# Swapping side chains in a minibinder against isovaleryl-CoA dehydrogenase

The target is isovaleryl-CoA dehydrogenase from Pseudomonadota.

Target sequence: MTDPFTPLNFGLGDTLNLLREHVNGFASDTIAPLAAEIDASNQFPLHLWPKLGEMGLLGVTVDEAYGGANMGYLAHVIAMEEISRASASVGLSYGAHSNLCVNQIYRHGTEAQKQTYLPPLIQAPRLARWR

Starting binder sequence: MSFDISGKGSILSDELIKKLIKFDKEIMEMSMNIKSKEDFDKLKEKIDEKKKEFEQEIEDFKNS

All structures and binding effects described here are computed predictions, and none has been measured.

## Design 1

Q: What do the swaps Phe3His, Asp4Phe, Glu29Met and Phe54Tyr do to the starting binder?

A: Together they are predicted to be neutral, so the starting binder remains the incumbent, the best design so far. In binder helix 1, Met29 reaches target Phe44 and Trp130, whereas glutamate had no lasting partner. In helix 2, Tyr54 loses the contact that phenylalanine made with target Leu100. One hydrophobic gain may offset one loss. Binder loop positions 3 and 4 engage the target in neither model.

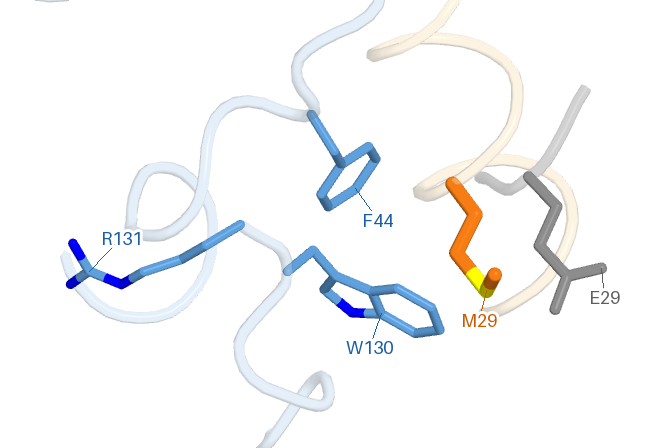
Glu29Met beside target Phe44, Trp130 and Arg131, with the old side chain gray, the new one orange and target residues blue. Here and below, any dashes link polar atoms that lie close in one sampled model; a bond that most other predictions lack is treated as absent in the text.

## Design 2

Q: How does the binder fare with Ile17Ser in helix 1 and Lys44Ser in helix 2?

A: It is far inferior by the score, and both swaps are dropped. Binder Ile17 nestles against target Ile105, Gln113 and Tyr117, while binder Lys44 lies against target Leu92. Serine is probably too short and polar to replace such packing. The variant cannot be placed reliably on the target, however, and either swap could be responsible.

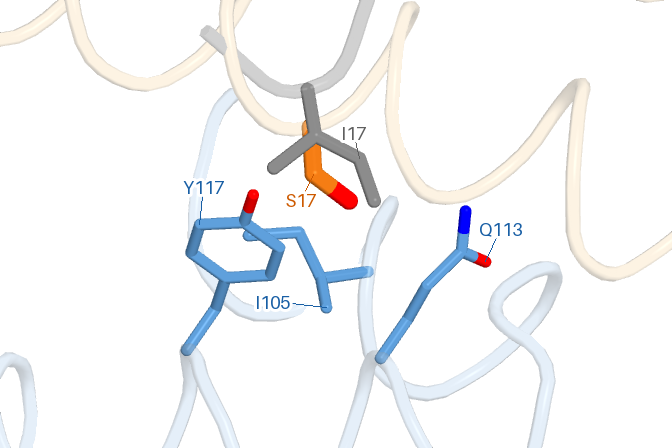
Ile17Ser overlaid on the incumbent's pose, with target Ile105, Gln113 and Tyr117.

## Design 3

Q: What follows from combining Asp4Gln, Leu12Asn, Ile34Tyr and Lys44Phe?

A: The set is predicted to diminish binding sharply and is discarded. In the incumbent, loop residue Leu12 rests on target His108 and makes a backbone hydrogen bond to target Gln113. Binder Ile34 and Lys44 meet target Ser89 and Leu92 respectively, while binder Asp4 has no regular partner. Losing leucine or crowding the interface with rings could each do harm, but there is no trustworthy bound model to tell them apart.

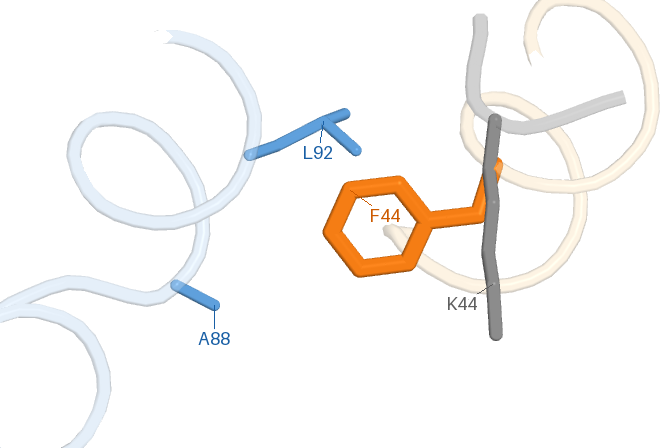
Lys44Phe overlaid on the incumbent's pose, with target Ala88 and Leu92.

## Design 4

Q: What is the effect of Ile27Met with Asn33Gln?

A: The pair is about level by the score and is not kept. In binder helix 1, Met27 retains isoleucine's contacts with target Ser93 and Ala96 and extends to His97. In the following loop, Gln33 gives up a faint contact with target Asn42. Binder position 27 seems to have room for a longer, flexible nonpolar chain.

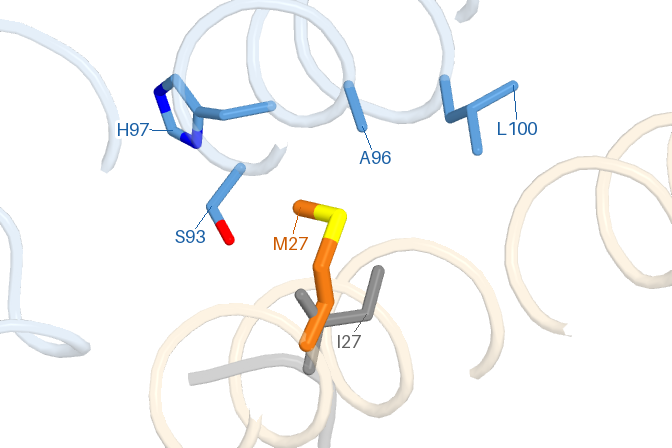
Ile27Met among target Ser93, Ala96, His97 and Leu100.

## Design 5

Q: What does Leu12Asn do alone?

A: It is predicted to be deleterious, so leucine stays. Binder Asn12 keeps neither the packing against target His108 nor the backbone hydrogen bond to target Gln113, and the binder sits differently. Although the two side chains are similar in size, an amide favors water. Leucine's nonpolar surface probably holds the loop where its backbone can bond.

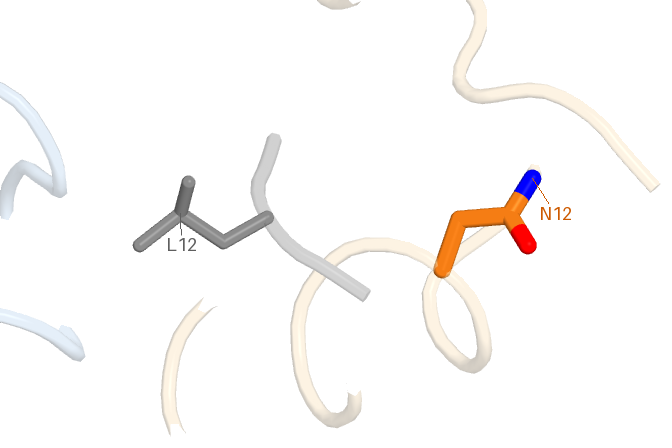
Leu12Asn with the old binder overlaid on the new pose and no target residue near enough to draw.

## Design 6

Q: How do Met32Leu, in helix 1, and Lys35Arg, in the loop after it, affect the binder?

A: They are predicted to boost binding, and this design becomes the incumbent. Binder Met32 lay against target Phe44, whereas Leu32 settles on target Leu48 and Trp49. Binder Arg35 only grazes target Ile38, replacing lysine's contact with target Asn42.

New hydrogen bonds appear too: backbone bonds from binder Ile27 to target Ser93 and from binder Met28 to target Trp49, and a bond from binder Ser31 to that same tryptophan. Branched leucine may seat the helix better on this hydrophobic patch, though neither swap is tested alone.

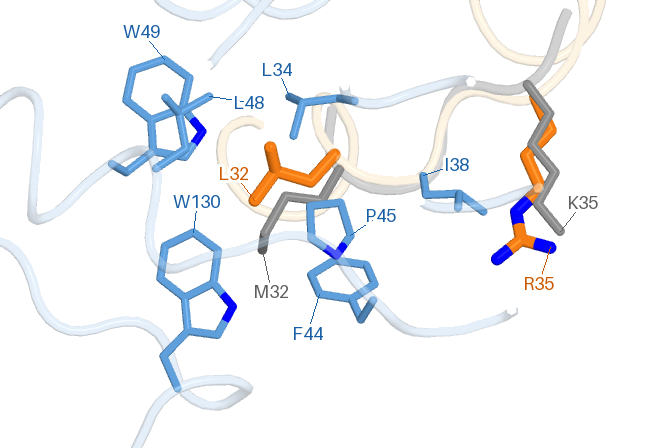
Met32Leu and Lys35Arg, with the old binder overlaid on the new pose, near target Ile38, Phe44, Leu48 and Trp49.

## Design 7

Q: What happens when the new incumbent takes Ser31Ala and Asn33Lys?

A: Predicted binding is greatly diminished, and the incumbent stands. Binder Ser31 hydrogen-bonds to target Trp49, makes a backbone bond to target Ser89, and fits against that serine and its neighbor Val90. Binder Asn33 leans on target Phe44. Alanine removes a hydroxyl and lysine adds length and charge, but with no dependable placement for the variant, the cause is unresolved.

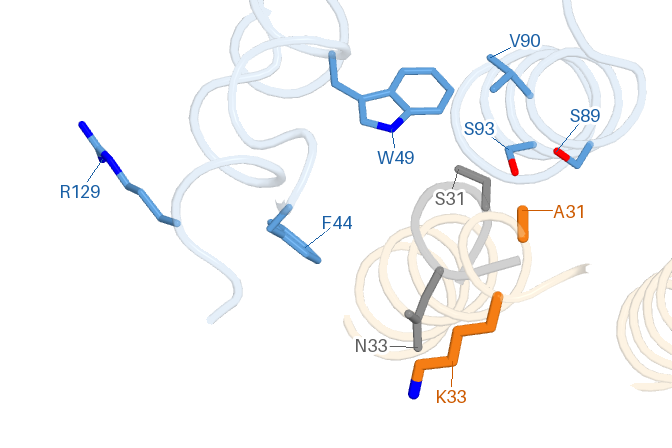
Ser31Ala and Asn33Lys with target Phe44, Trp49, Ser89, Val90, Ser93 and Arg129.

## Design 8

Q: How does Leu12Asn perform alongside Lys51Val?

A: The combination is far inferior by the score and is set aside. No convincing complex emerges. Design 5 suggests that the binder loop again loses its hold on target His108 and Gln113. Valine may also fall short of target Leu100, which the long chain of Lys51 reaches from binder helix 2, but its share is uncertain because the incumbent has changed since that test.

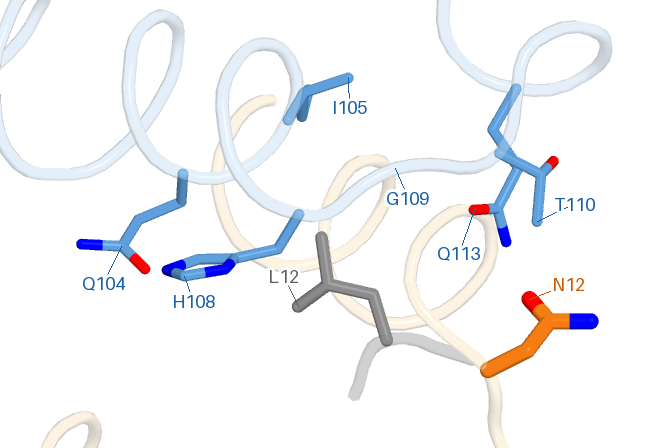
Leu12Asn overlaid on the incumbent's pose, near target Gln104, Ile105, His108 and Gln113.

## Design 9

Q: What comes of exchanging one ring for another in helix 2, with Phe40His?

A: The swap is predicted to diminish binding, and phenylalanine is retained. Binder Phe40 covers target Ala88, Ser89 and Leu92, and histidine loses the serine. Across in helix 1, binder Met28 and Ser31 lose their hydrogen bonds to target Trp49, and Ser31 leaves target Val90. The larger, less polar ring apparently helps position both helices.

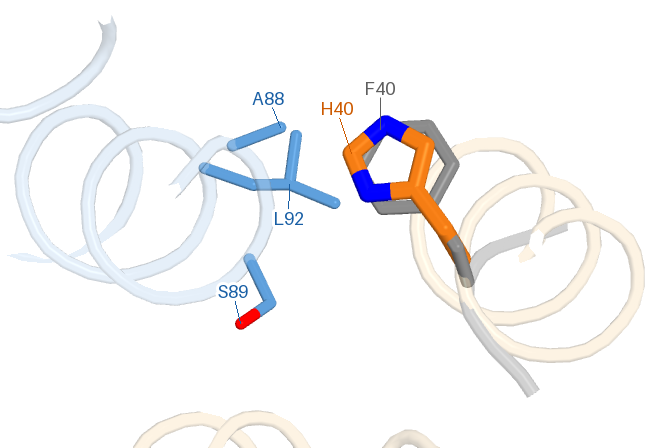
Phe40His against target Ala88, Ser89 and Leu92.

## Design 10

Q: What if Ser31Ala is paired with Arg35Lys, which restores the starting lysine?

A: This design is inferior by the score, and neither swap is adopted. Binder Ala31 merely brushes target Ser89 and Ser93, without serine's hydrogen bonds, and binder Lys35 loses the light touch on target Ile38. The backbone bonds from binder Ile27 and Met28 to target Ser93 and Trp49 disappear, as does the contact of binder Lys25 with target Leu127. Alanine may seat the helix poorly, although the lysine could contribute.

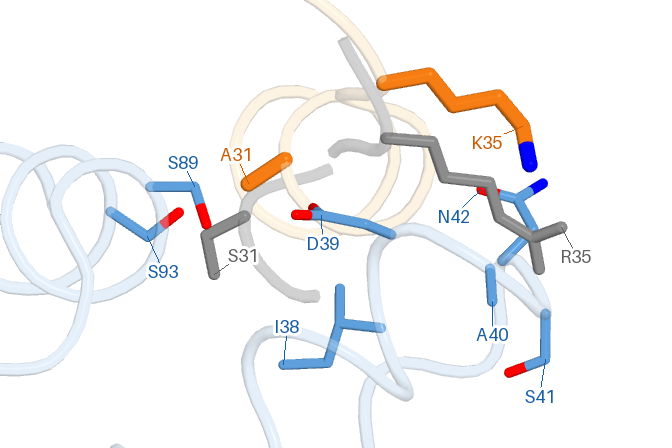
Ser31Ala and Arg35Lys near target Ile38, Asp39, Asn42, Ser89 and Ser93.

## Design 11

Q: How does the binder respond to Leu20Phe, Asp24Asn, Lys25Met and Lys51Arg?

A: They are predicted to be strongly deleterious and are dropped. Binder Asp24 hydrogen-bonds to target His97 and lies against target Cys101, while binder Leu20 skims target Leu100, Cys101 and Gln104. Binder Lys25 and Lys51 meet target Leu127 and Leu100 respectively. Neutralizing the aspartate could weaken its bond, and phenylalanine could crowd the helix, but the variant's position is too uncertain to confirm either idea.

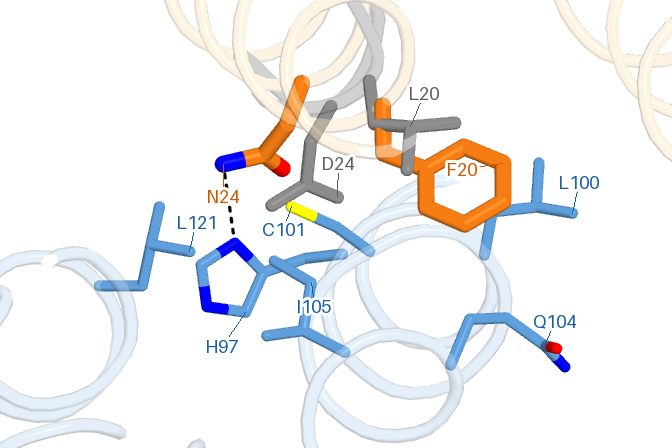
Asp24Asn and Leu20Phe with target His97, Leu100, Cys101, Gln104, Ile105 and Leu121.

## Design 12

Q: What do Ser31Glu and Phe40Arg do together?

A: By the score the result is far inferior, leaving the incumbent in place. No reliable bound arrangement is found. Glutamate brings bulk and charge to the spot beside target Trp49, Ser89 and Val90, and arginine puts a charge where phenylalanine covered target Ala88 and Leu92. Burying either charge on this largely nonpolar surface is probably costly.

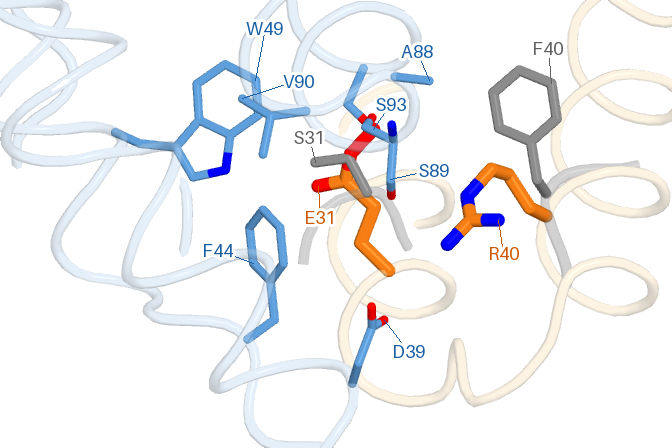
Ser31Glu and Phe40Arg near target Trp49, Ala88, Ser89, Val90 and Ser93.

## Design 13

Q: What is the outcome of Met1Asp, Ser6Phe, Met28Lys and Ile34Ala?

A: The set is predicted to be beneficial, and all four swaps enter the incumbent. In binder helix 1, Lys28 keeps methionine's packing against target Trp49 and His97 and adds a hydrogen bond to the histidine. Lysine plausibly suits this site because it is a hydrocarbon chain tipped with a hydrogen-bond donor.

There are losses too. Binder positions 25 and 28 leave target Leu127, binder positions 28 and 31 lose their bonds to target Trp49, and binder Ala34 scarcely reaches target Ser89. Binder loop positions 1 and 6 have no persistent partner before or after. These contacts do not fully explain the gain, and no single swap can claim it.

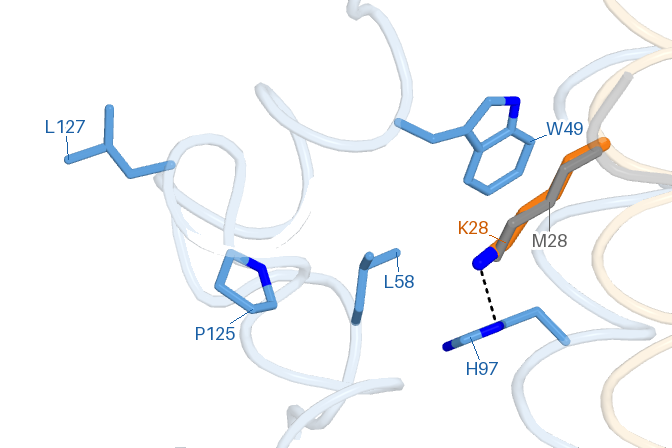
Met28Lys with target Trp49, Leu58, His97, Pro125 and Leu127.

## Design 14

Q: What does Ile11Ser do in the loop before helix 1?

A: It is predicted to be neutral, and isoleucine stays. Binder Ile11 rests against target His108, which serine hardly touches. That packing seems dispensable, in contrast to the contribution of binder Leu12 next door.

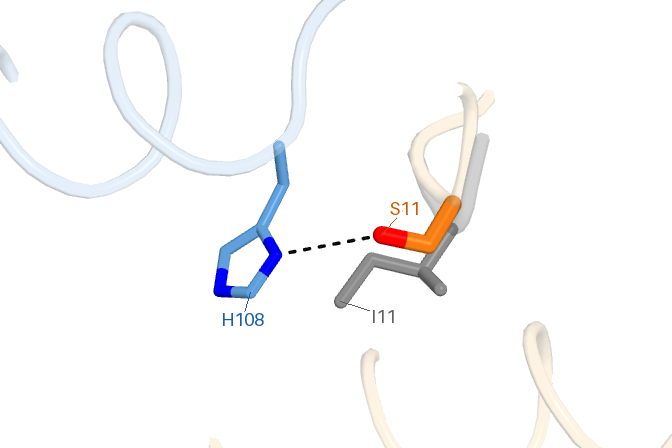
Ile11Ser beside target His108.

## Design 15

Q: How does Ile47Met, in helix 2, compare with the incumbent?

A: It is predicted to diminish binding severely and is not carried forward. Binder Ile47 sits on target Leu92 and Ala96, while the variant has no credible docked position. Both side chains are nonpolar, so shape is the likely issue: compact, branched isoleucine may fit where the longer methionine cannot.

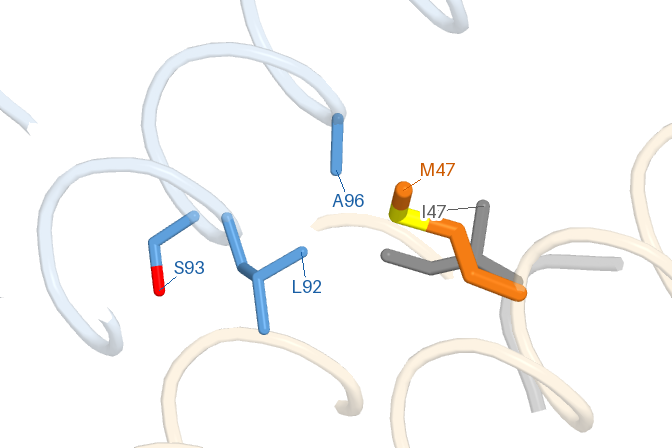
Ile47Met with target Leu92, Ser93 and Ala96.

## Design 16

Q: What results from Ser31Gly in helix 1?

A: This design is superior by the score and becomes the incumbent. Binder Ser31, already without its bond to target Trp49, only rested against target Ser89. Gly31 makes a backbone hydrogen bond to that serine. Farther off, binder Ile5 and Phe6 gain contacts with target Gln104 and His108 respectively.

Glycine usually destabilizes a helix, but here it may allow a closer approach. That would fit the poorer designs containing alanine or glutamate, which both take up room, although those carried other swaps and came from an earlier incumbent.

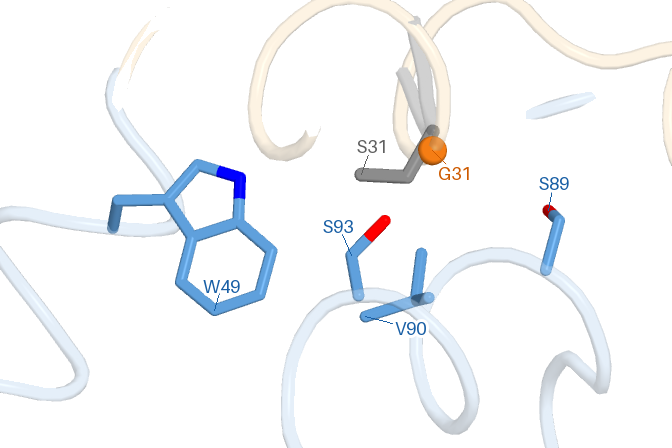
Ser31Gly with target Trp49, Ser89, Val90 and Ser93.

## The resulting binder

Design 16 is the best overall and is far superior to the start by the score. It carries Met1Asp, Ser6Phe, Met28Lys, Ser31Gly, Met32Leu, Ile34Ala and Lys35Arg, and its interface is predicted with confidence.

Final sequence: DSFDIFGKGSILSDELIKKLIKFDKEIKEMGLNARSKEDFDKLKEKIDEKKKEFEQEIEDFKNS

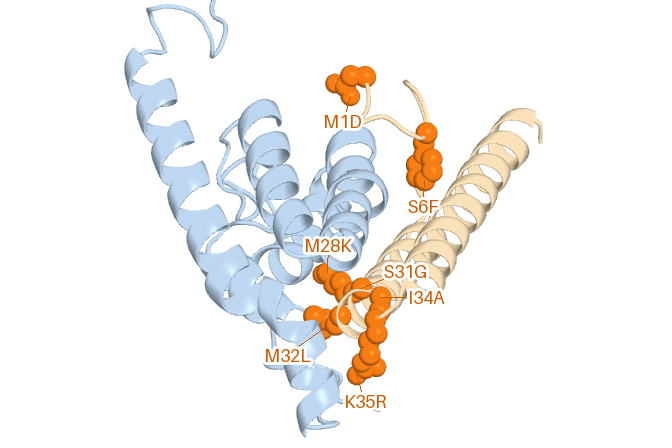
The final complex, with the target pale blue, the binder pale orange and side chains that differ from the start as orange spheres.

## What this target wants from a binder

The predictions favor a mostly nonpolar face, with a few hydrogen bonds, laid along the target from Ala88 to His108. On binder helix 1, that means hydrophobic Ile17 and Ile21 by target Tyr117, polar Asp24 and Lys28 bonding to target His97, and Leu32 on target Pro45, Leu48 and Trp49. Binder position 27 accepts isoleucine or methionine, and position 31 does best as glycine, close to target Ser89. On helix 2, the favored residues are aromatic Phe40 and branched Ile47, both against target Leu92.

In the binder's loops, nonpolar Leu12 against target His108 has the clearest support. The final model also lays binder residues 3 to 6 around target Gln104 and His108 and gives binder Arg35 a salt bridge to target Asp39, though no design isolates these contacts.

Single swaps argue against asparagine at binder position 12, histidine at 40 and methionine at 47. Combined swaps warn, less specifically, against serine at 17 and 44, alanine at 31, charges at 31 and 40, and losing the charge at 24.